Student: The target is the bacterial cation tolerance protein CutA: MEDQAIVVLVTAPDMETGREIGRILVEKKLAACANVISPVNSLFTWEGKINDEQEVLLIIKSRLSIFQDRLLPAILELHPYQVPEVLALPVLVGNPAYLEWIAESTAGEL

The starting binder is a nanobody: QVQLQESGGGLVQAGGSLRLSCAVSGIIFKDYLNYWYRQAPGKQRELVAIIGRSGFIYYADSAKGRFTISRDNTKNTVYLQMDNLKPEDTAVYYCNARRQRSPYWGQGTQVTVSS

Here is the predicted structure of the unmutated complex.
């Protein structure tokens, strides 16, 4: 439980931004992997109006122990939104070899 | 209206230095992420460096150790100091500012590095 694997969901305005964020997080060992999915239609109310925006979704694999002090701040610095969507979900169970790979891929500092 | 103007490009010999500037008007500059990109003829645009709102800095591998991004919020200007230039650095360099969904691009400045 201390090194709980997590999936972090992040939306970004376009594929270029999403790929840049994902690449940098992996390079810095803050994520083991980042999937970038497009298109995503984001529906939400803002200032009394329903908005329908196309975005991309990042699915980031990482560890809970580095989320608050390292991963989240890095995402916030790289993200063009002032209040970006960044949600961490625990991985309840998974392929043990893959979970070990997540831990190994995020263990070092570069 | 938001405008970005690059300057400081030109012809330089290999091993030389240039300092690019990107003057930004029409926005509250410190709220933006700032980027330098470059594009060589016939190639795709590539990221060179990022400076974040609170000073976080990222360099692409091609720039590490040779280029320095910085920002002067009092002059609303982003800089790219380029040292030890190589012919491979020849490209048009673009500054970019992003906040929310609105990217703003400069016109580009040519950097040519002769061998």
């Amino acid at each position: 439980m201390e090194d709980q694997a997590i999936v972090v969901l992040v939306t970004a305005p376009d594929m270029e931004t999403g790929r840049e964020i994902g690449r940098i997080l992996v390079e810095k060992k803050l994520a083991a992997c980042a999937n970038v999915i497009s298109p995503v239609n984001s529906l939400f109310t803002w200032e009394g109006k329903i908005n329908d925006e196309q975005e991309v979704l990042l699915i980031i694999k990482s560890r809970l122990s580095i989320f608050q002090d390292r991963l989240l701040p890095a995402i916030l610095e790289l993200h063009p939104y002032q209040v970006p969507e960044v949600l961490a979900l625990p991985v309840l169970v998974g392929n043990p070899a893959y979970l070990e790979w997540i831990a190994e891929s995020t263990a070092g500092e570069l | 209206q938001v405008q970005l103007q690059e300057s400081g490009g030109g012809l330089v010999q290999a091993g030389g230095s240039l300092r690019l500037s990107c003057a930004v008007s029409g926005i509250i500059f410190k709220d933006y992420l700032n980027y330098w990109y470059r594009q060589a003829p016939g190639k795709q645009r590539e990221l060179v460096a990022i400076i974040g709102r609170s000073g976080f800095i990222y360099y692409a591998d091609s720039a590490k150790g040779r280029f320095t991004i910085s920002r002067d919020n009092t002059k609303n200007t982003v800089y790219l100091q380029m040292d030890n230039l190589k012919p491979e650095d020849t490209a048009v360099y673009y500054c970019n500012a992003r906040r929310q969904r609105s990217p703003y691009w400069g016109q580009g400045t040519q950097v040519t590095v002769s061998s």

How does it sit on the target?

Tutor: Structures and outcomes here are all computed predictions, not assay measurements. Numbering is sequential along each chain, with no antibody scheme.

The binder's CDR2 lies against helices carrying target residues I24, E27, E77 and L78, while CDR1 meets the target loop at H79 and P80. CDR3 follows that loop through Q82 and reaches acidic target residues on a helix (E16, E20) and a strand (E53, E55). Framework residues Y37 and R45 also touch that helix. This design is our first template, the best so far, on which edits are made.

Student: How does S54G change affinity for the target?

Tutor: It is predicted to leave it about unchanged, so the template stays. In CDR2, S54 hydrogen-bonds to target E77. The variant bonds to E77 through the backbones of binder G54 and F56, which may make up for the missing hydroxyl.

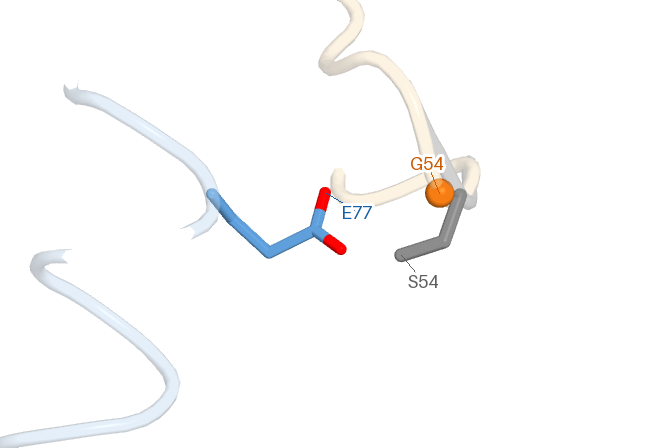
S54G beside target E77, with the old side chain gray, the new one orange and target residues blue. These views use one predicted model apiece and draw its polar contacts as dashes; some don't hold up in repeat predictions, and the text doesn't count them.

Student: Quick check on R98E: gain, loss or wash?

Tutor: A large predicted loss. R98 in CDR3 forms salt bridges with target E16 and E20 and a hydrogen bond with T17. The variant has no reliable placement on the target, plausibly because glutamate brings a negative charge up against two others.

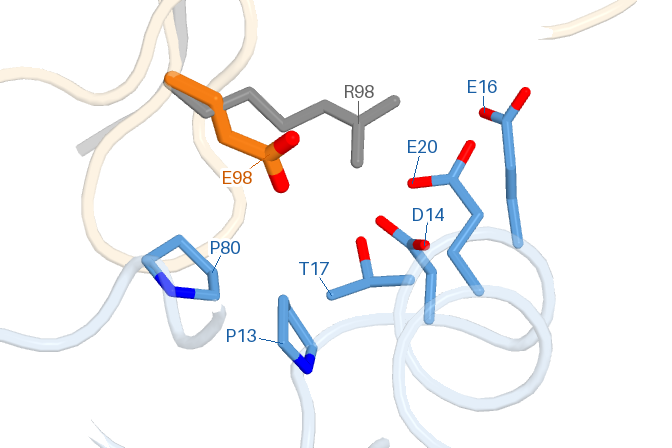
R98E laid onto the template's pose, near target E16, T17 and E20.

Student: After Y35W, does the binder attach better?

Tutor: No, it is predicted to attach less well. Y35 in CDR1 only grazes target E20 and L78, and with tryptophan the binding arrangement becomes uncertain. Light contact need not mean there is room for a larger ring.

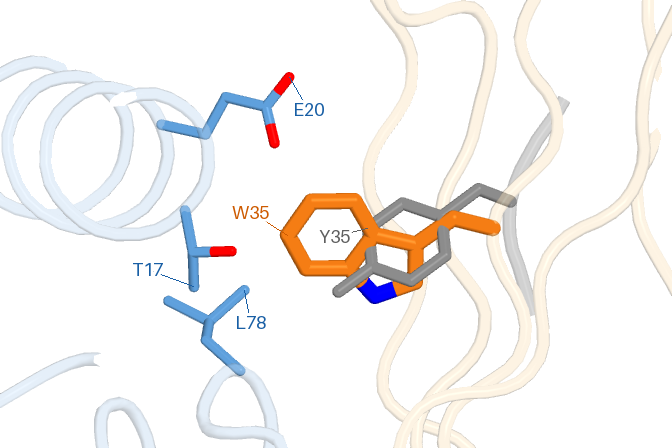
Y35W with target T17, E20 and L78.

Student: What is the expected effect of P103S?

Tutor: It is expected to enhance binding greatly, and this variant becomes the template. Neither proline nor serine at this CDR3 position touches the target consistently, so contacts don't explain the gain. Releasing proline's backbone constraint might help the loop settle, but that is conjecture.

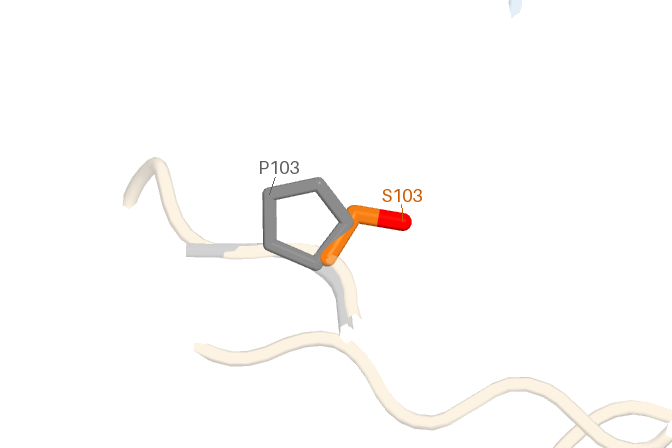
P103S, with no target residue close enough to be drawn.

Student: Is F56W likely to strengthen binding?

Tutor: No, it is predicted to weaken it sharply. F56 in CDR2 rests against target K28, E77 and L78, whereas the variant finds no dependable pose. Tryptophan is also aromatic, but its double ring may be too broad for this spot against the helices.

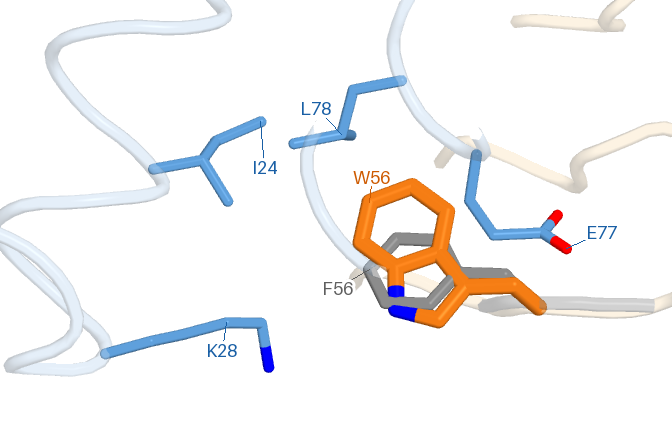
F56W laid onto the template's pose, with target I24, K28, E77 and L78.

Student: How does I50Y alter the interaction?

Tutor: The modelled interaction is greatly diminished. I50 in CDR2 brushes target I24 and L78, both hydrophobic. With tyrosine the complex is poorly defined, perhaps because a long ring with a polar tip crowds a space suited to a compact, greasy side chain.

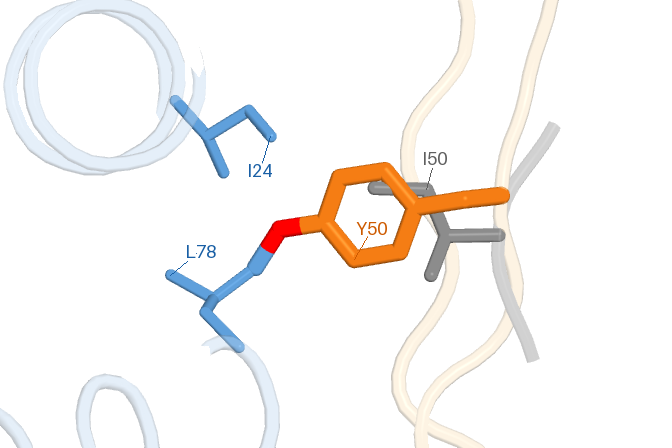
I50Y with target I24 and L78.

Student: How does Q100E change affinity?

Tutor: It is predicted to raise it, so the template now carries P103S/Q100E. In CDR3, both residues make a backbone-to-backbone hydrogen bond with target P80 and bond to the backbone of Q82. Glutamate also leans on target Y81, a contact glutamine makes in the starting design but not after P103S. That packing may help, or the carboxylate may be a better hydrogen-bond acceptor of nearly the same shape.

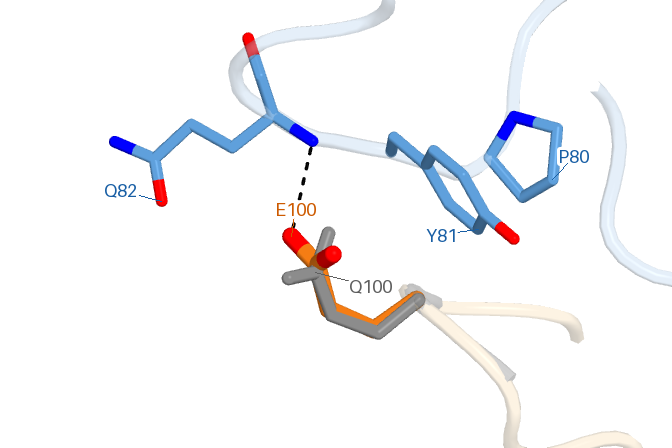
Q100E with target P80, Y81 and Q82.

Student: Is Y58K a gain, a loss or a wash?

Tutor: A heavy loss in the prediction. Y58 in CDR2 lies against target I24 and hydrogen-bonds to E27. Lysine might seem a natural partner for that glutamate, yet the variant cannot be placed with confidence. A flexible charged chain is probably a poor substitute for the ring.

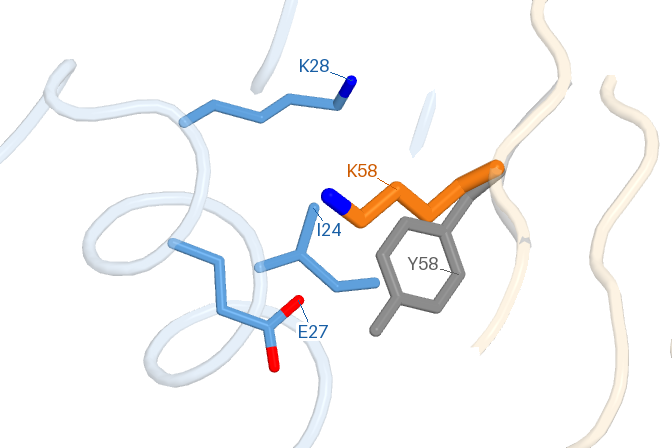
Y58K laid onto the template's pose, with target I24, E27 and K28.

Student: With Y58N, does the binder attach better?

Tutor: No, it is modelled as attaching less well, though the drop is smaller than with lysine. Asparagine touches target I24 and K28 but lacks the bond to E27, and binder Y37 stops packing against target E20. Both edits suggest that tyrosine's value lies in combining a flat surface with a far-reaching hydroxyl.

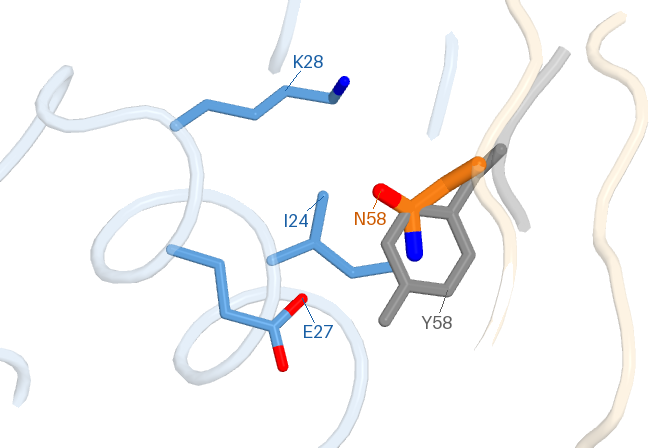
Y58N with target I24, E27 and K28.

Student: What should G52L do to binding?

Tutor: It is expected to diminish it severely. G52 in CDR2 sits just within reach of target E77, and the leucine variant has no convincing pose. A branched hydrophobic group may be both too bulky and chemically unsuitable beside that carboxylate.

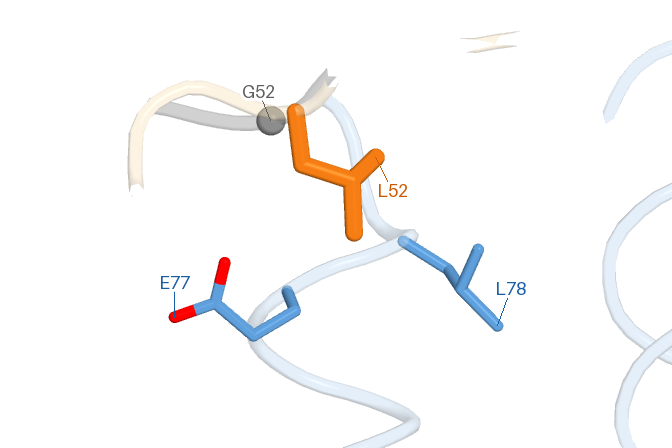
G52L with target E77 and L78.

Student: Is L33K likely to strengthen binding?

Tutor: No, predicted binding is far weaker. L33 in CDR1 nestles against target H79 and P80, and with lysine the binder's position is unresolved. Burying a charge where leucine offers a nonpolar surface is probably costly.

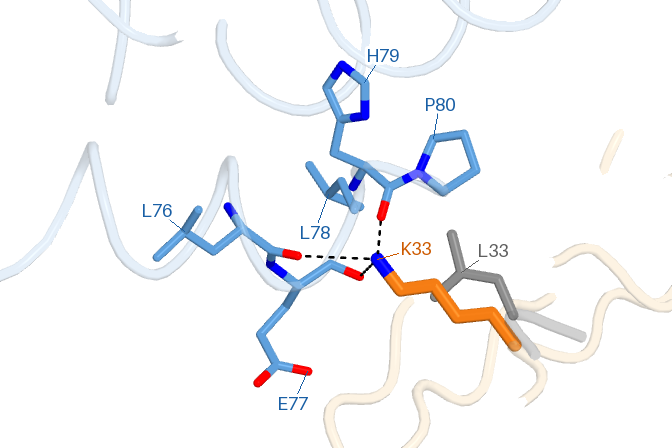
L33K with target residues L76 through P80.

Student: How does R53G alter the interaction?

Tutor: The computed interaction is much diminished. R53 in CDR2 hydrogen-bonds to the target backbone at L76 and H79. Glycine keeps no lasting contact, and binder L33 also loses touch with target H79. Arginine's long reach and hydrogen-bond donors seem well suited to the carbonyls exposed where a helix ends.

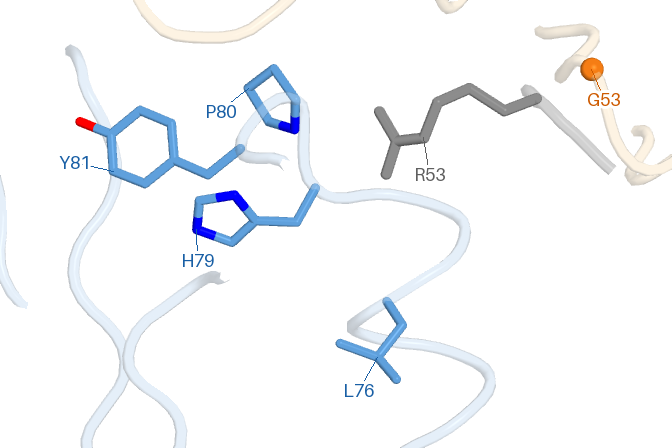
R53G with target L76, H79, P80 and Y81.

Student: What does F56R do to affinity?

Tutor: It lowers predicted affinity a great deal. In the current template, F56 packs against target E77 and L78. Arginine still touches E77 and adds a backbone hydrogen bond to it, but loses L78. Together with the tryptophan result, this suggests a preference for a hydrophobic ring of moderate size.

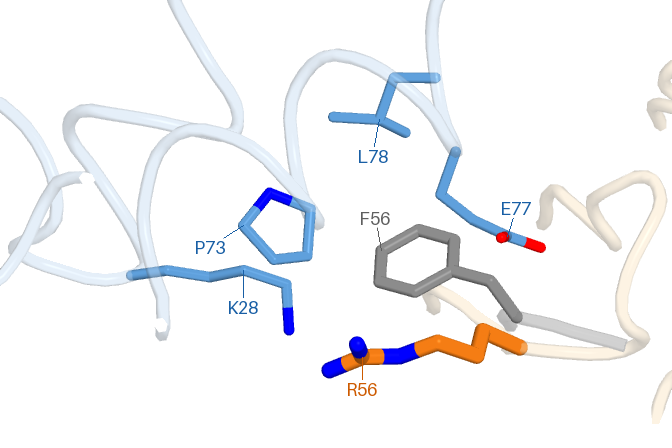
F56R with target K28, P73, E77 and L78.

Student: And L33R: gain, loss or wash?

Tutor: A large computed loss. Leucine's packing against target H79 and P80 gives way to an uncertain pose, as it does with lysine. Long, positive side chains appear unwelcome here, even with acidic target E77 nearby.

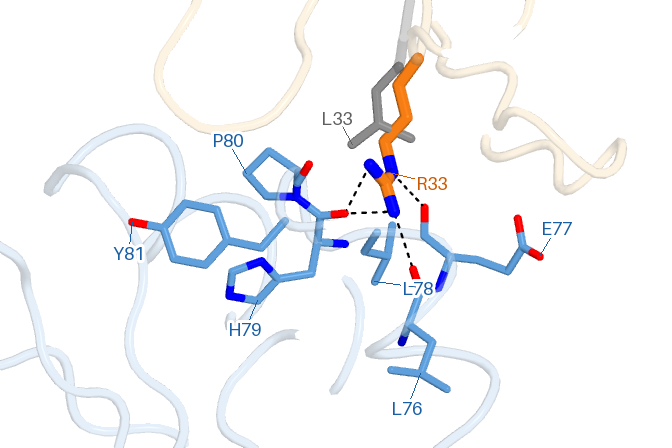
L33R with target residues L76 through Y81.

Student: Does the binder attach better after E100V?

Tutor: No, it is predicted to attach far less well. Binder E100 engages target P80, Y81 and Q82, while the valine variant yields no trustworthy arrangement. Valine's short, branched side chain cannot accept a hydrogen bond, which may loosen CDR3 from the target loop.

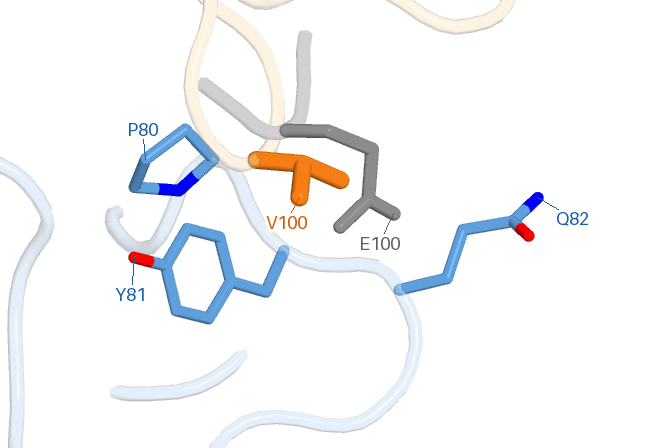
E100V with target P80, Y81 and Q82.

Student: What is the expected effect of G52S?

Tutor: It is expected to enhance binding, and it joins P103S/Q100E in the template. Where glycine hardly meets target E77, serine packs against it and forms a hydrogen bond. Binder L33 also shifts from target H79 and P80 to L78. Unlike leucine at position 52, serine seems small enough to fit and polar enough to partner the carboxylate.

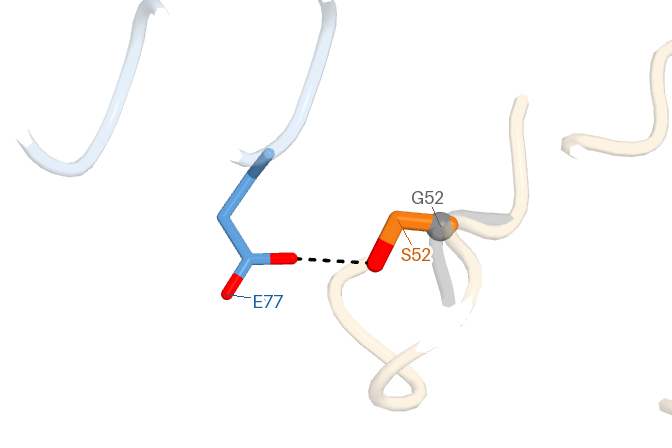
G52S with target E77.

Student: Is R53W likely to strengthen binding?

Tutor: No, it is predicted to weaken it greatly. Tryptophan rests on target P80, as binder L33 now does again, but the bonds to the backbone of target L76 and H79 disappear. Binder S52 also stops packing against target E77. As with glycine, losing arginine's hydrogen bonds is the likely cost, and added packing doesn't appear to repay it.

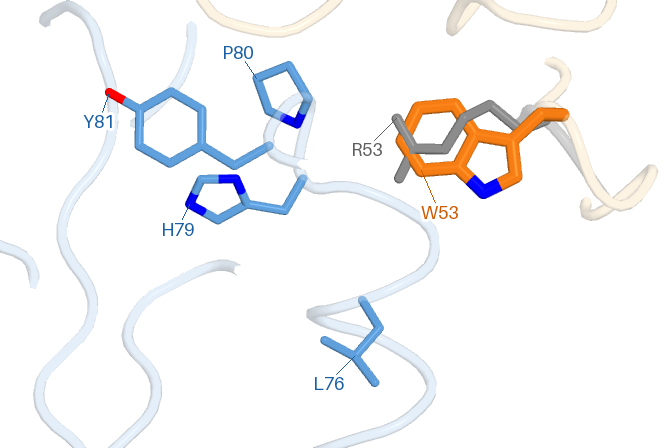
R53W with target L76, H79, P80 and Y81.

Student: How does Y35R alter the interaction?

Tutor: The modelled interaction is diminished. Arginine replaces tyrosine's light touch with salt bridges to target E16 and E20, which looks attractive alone. However, binder R98 trades its bridge with target E16 for one with D14, binder Y37 loses its packing against target E20, and binder R53 loses its bond to target L76. The new arginine may compete for acids that already have a partner and, like tryptophan, fit this space less well than tyrosine.

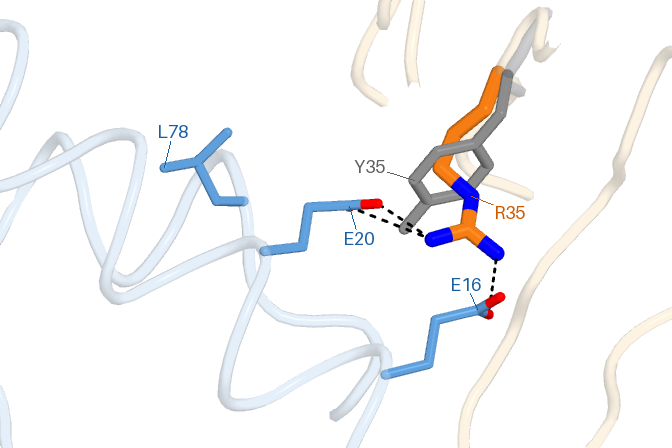
Y35R with target E16, E20 and L78.

Student: How does E100Y change affinity?

Tutor: Predicted affinity falls steeply. Tyrosine keeps the backbone bond with target P80 and the packing against Y81, but loses the bond to the backbone of Q82. Binder R53 also lets go of target L76. Taken with valine, this suggests that reaching Q82 with a slender polar side chain matters, and that packing alone is not enough.

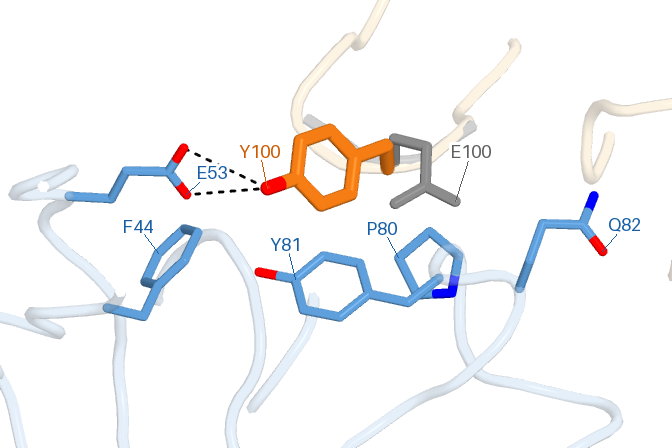
E100Y with target F44, E53, P80, Y81 and Q82.

Student: Which design is best overall?

Tutor: The template carrying G52S/Q100E/P103S. It is predicted to bind far better than the starting design, and its interface is modelled with confidence.

Its sequence is: QVQLQESGGGLVQAGGSLRLSCAVSGIIFKDYLNYWYRQAPGKQRELVAIISRSGFIYYADSAKGRFTISRDNTKNTVYLQMDNLKPEDTAVYYCNARRERSSYWGQGTQVTVSS

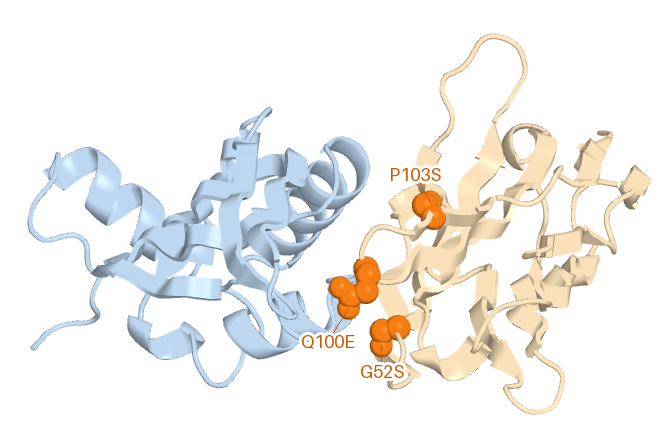
The final complex, with the target pale blue, the binder pale orange and the side chains changed by G52S/Q100E/P103S as orange spheres.

Student: So what does this target want from a binder?

Tutor: The predictions favor well-placed polar partners for its acidic side chains and exposed backbone. In CDR3, that means arginine at 98 facing target E16 and E20, and glutamate at 100 along target P80 to Q82. Serine is strongly preferred to proline at binder position 103, for reasons the contacts don't reveal. Binder Y37 and R101 meet target E20 and E53 respectively, though no variant tests them.

In CDR2, they favor a small hydrogen-bond donor at 52 for target E77, arginine at 53 for the target backbone at L76 and H79, phenylalanine at 56 for packing, and tyrosine at 58 to span target I24 and E27. Binder position 54 tolerates glycine, while L33, Y35 and I50 fare better than the replacements tried.

They argue against extra bulk at binder positions 35, 50 and 56, a large hydrophobic group at 52, negative charge at 98, and giving up the hydrogen bonds at 53, 58 or 100. They also discourage adding positive charge just because the site is acidic: every such edit at 33, 35, 56 or 58 lowers predicted binding.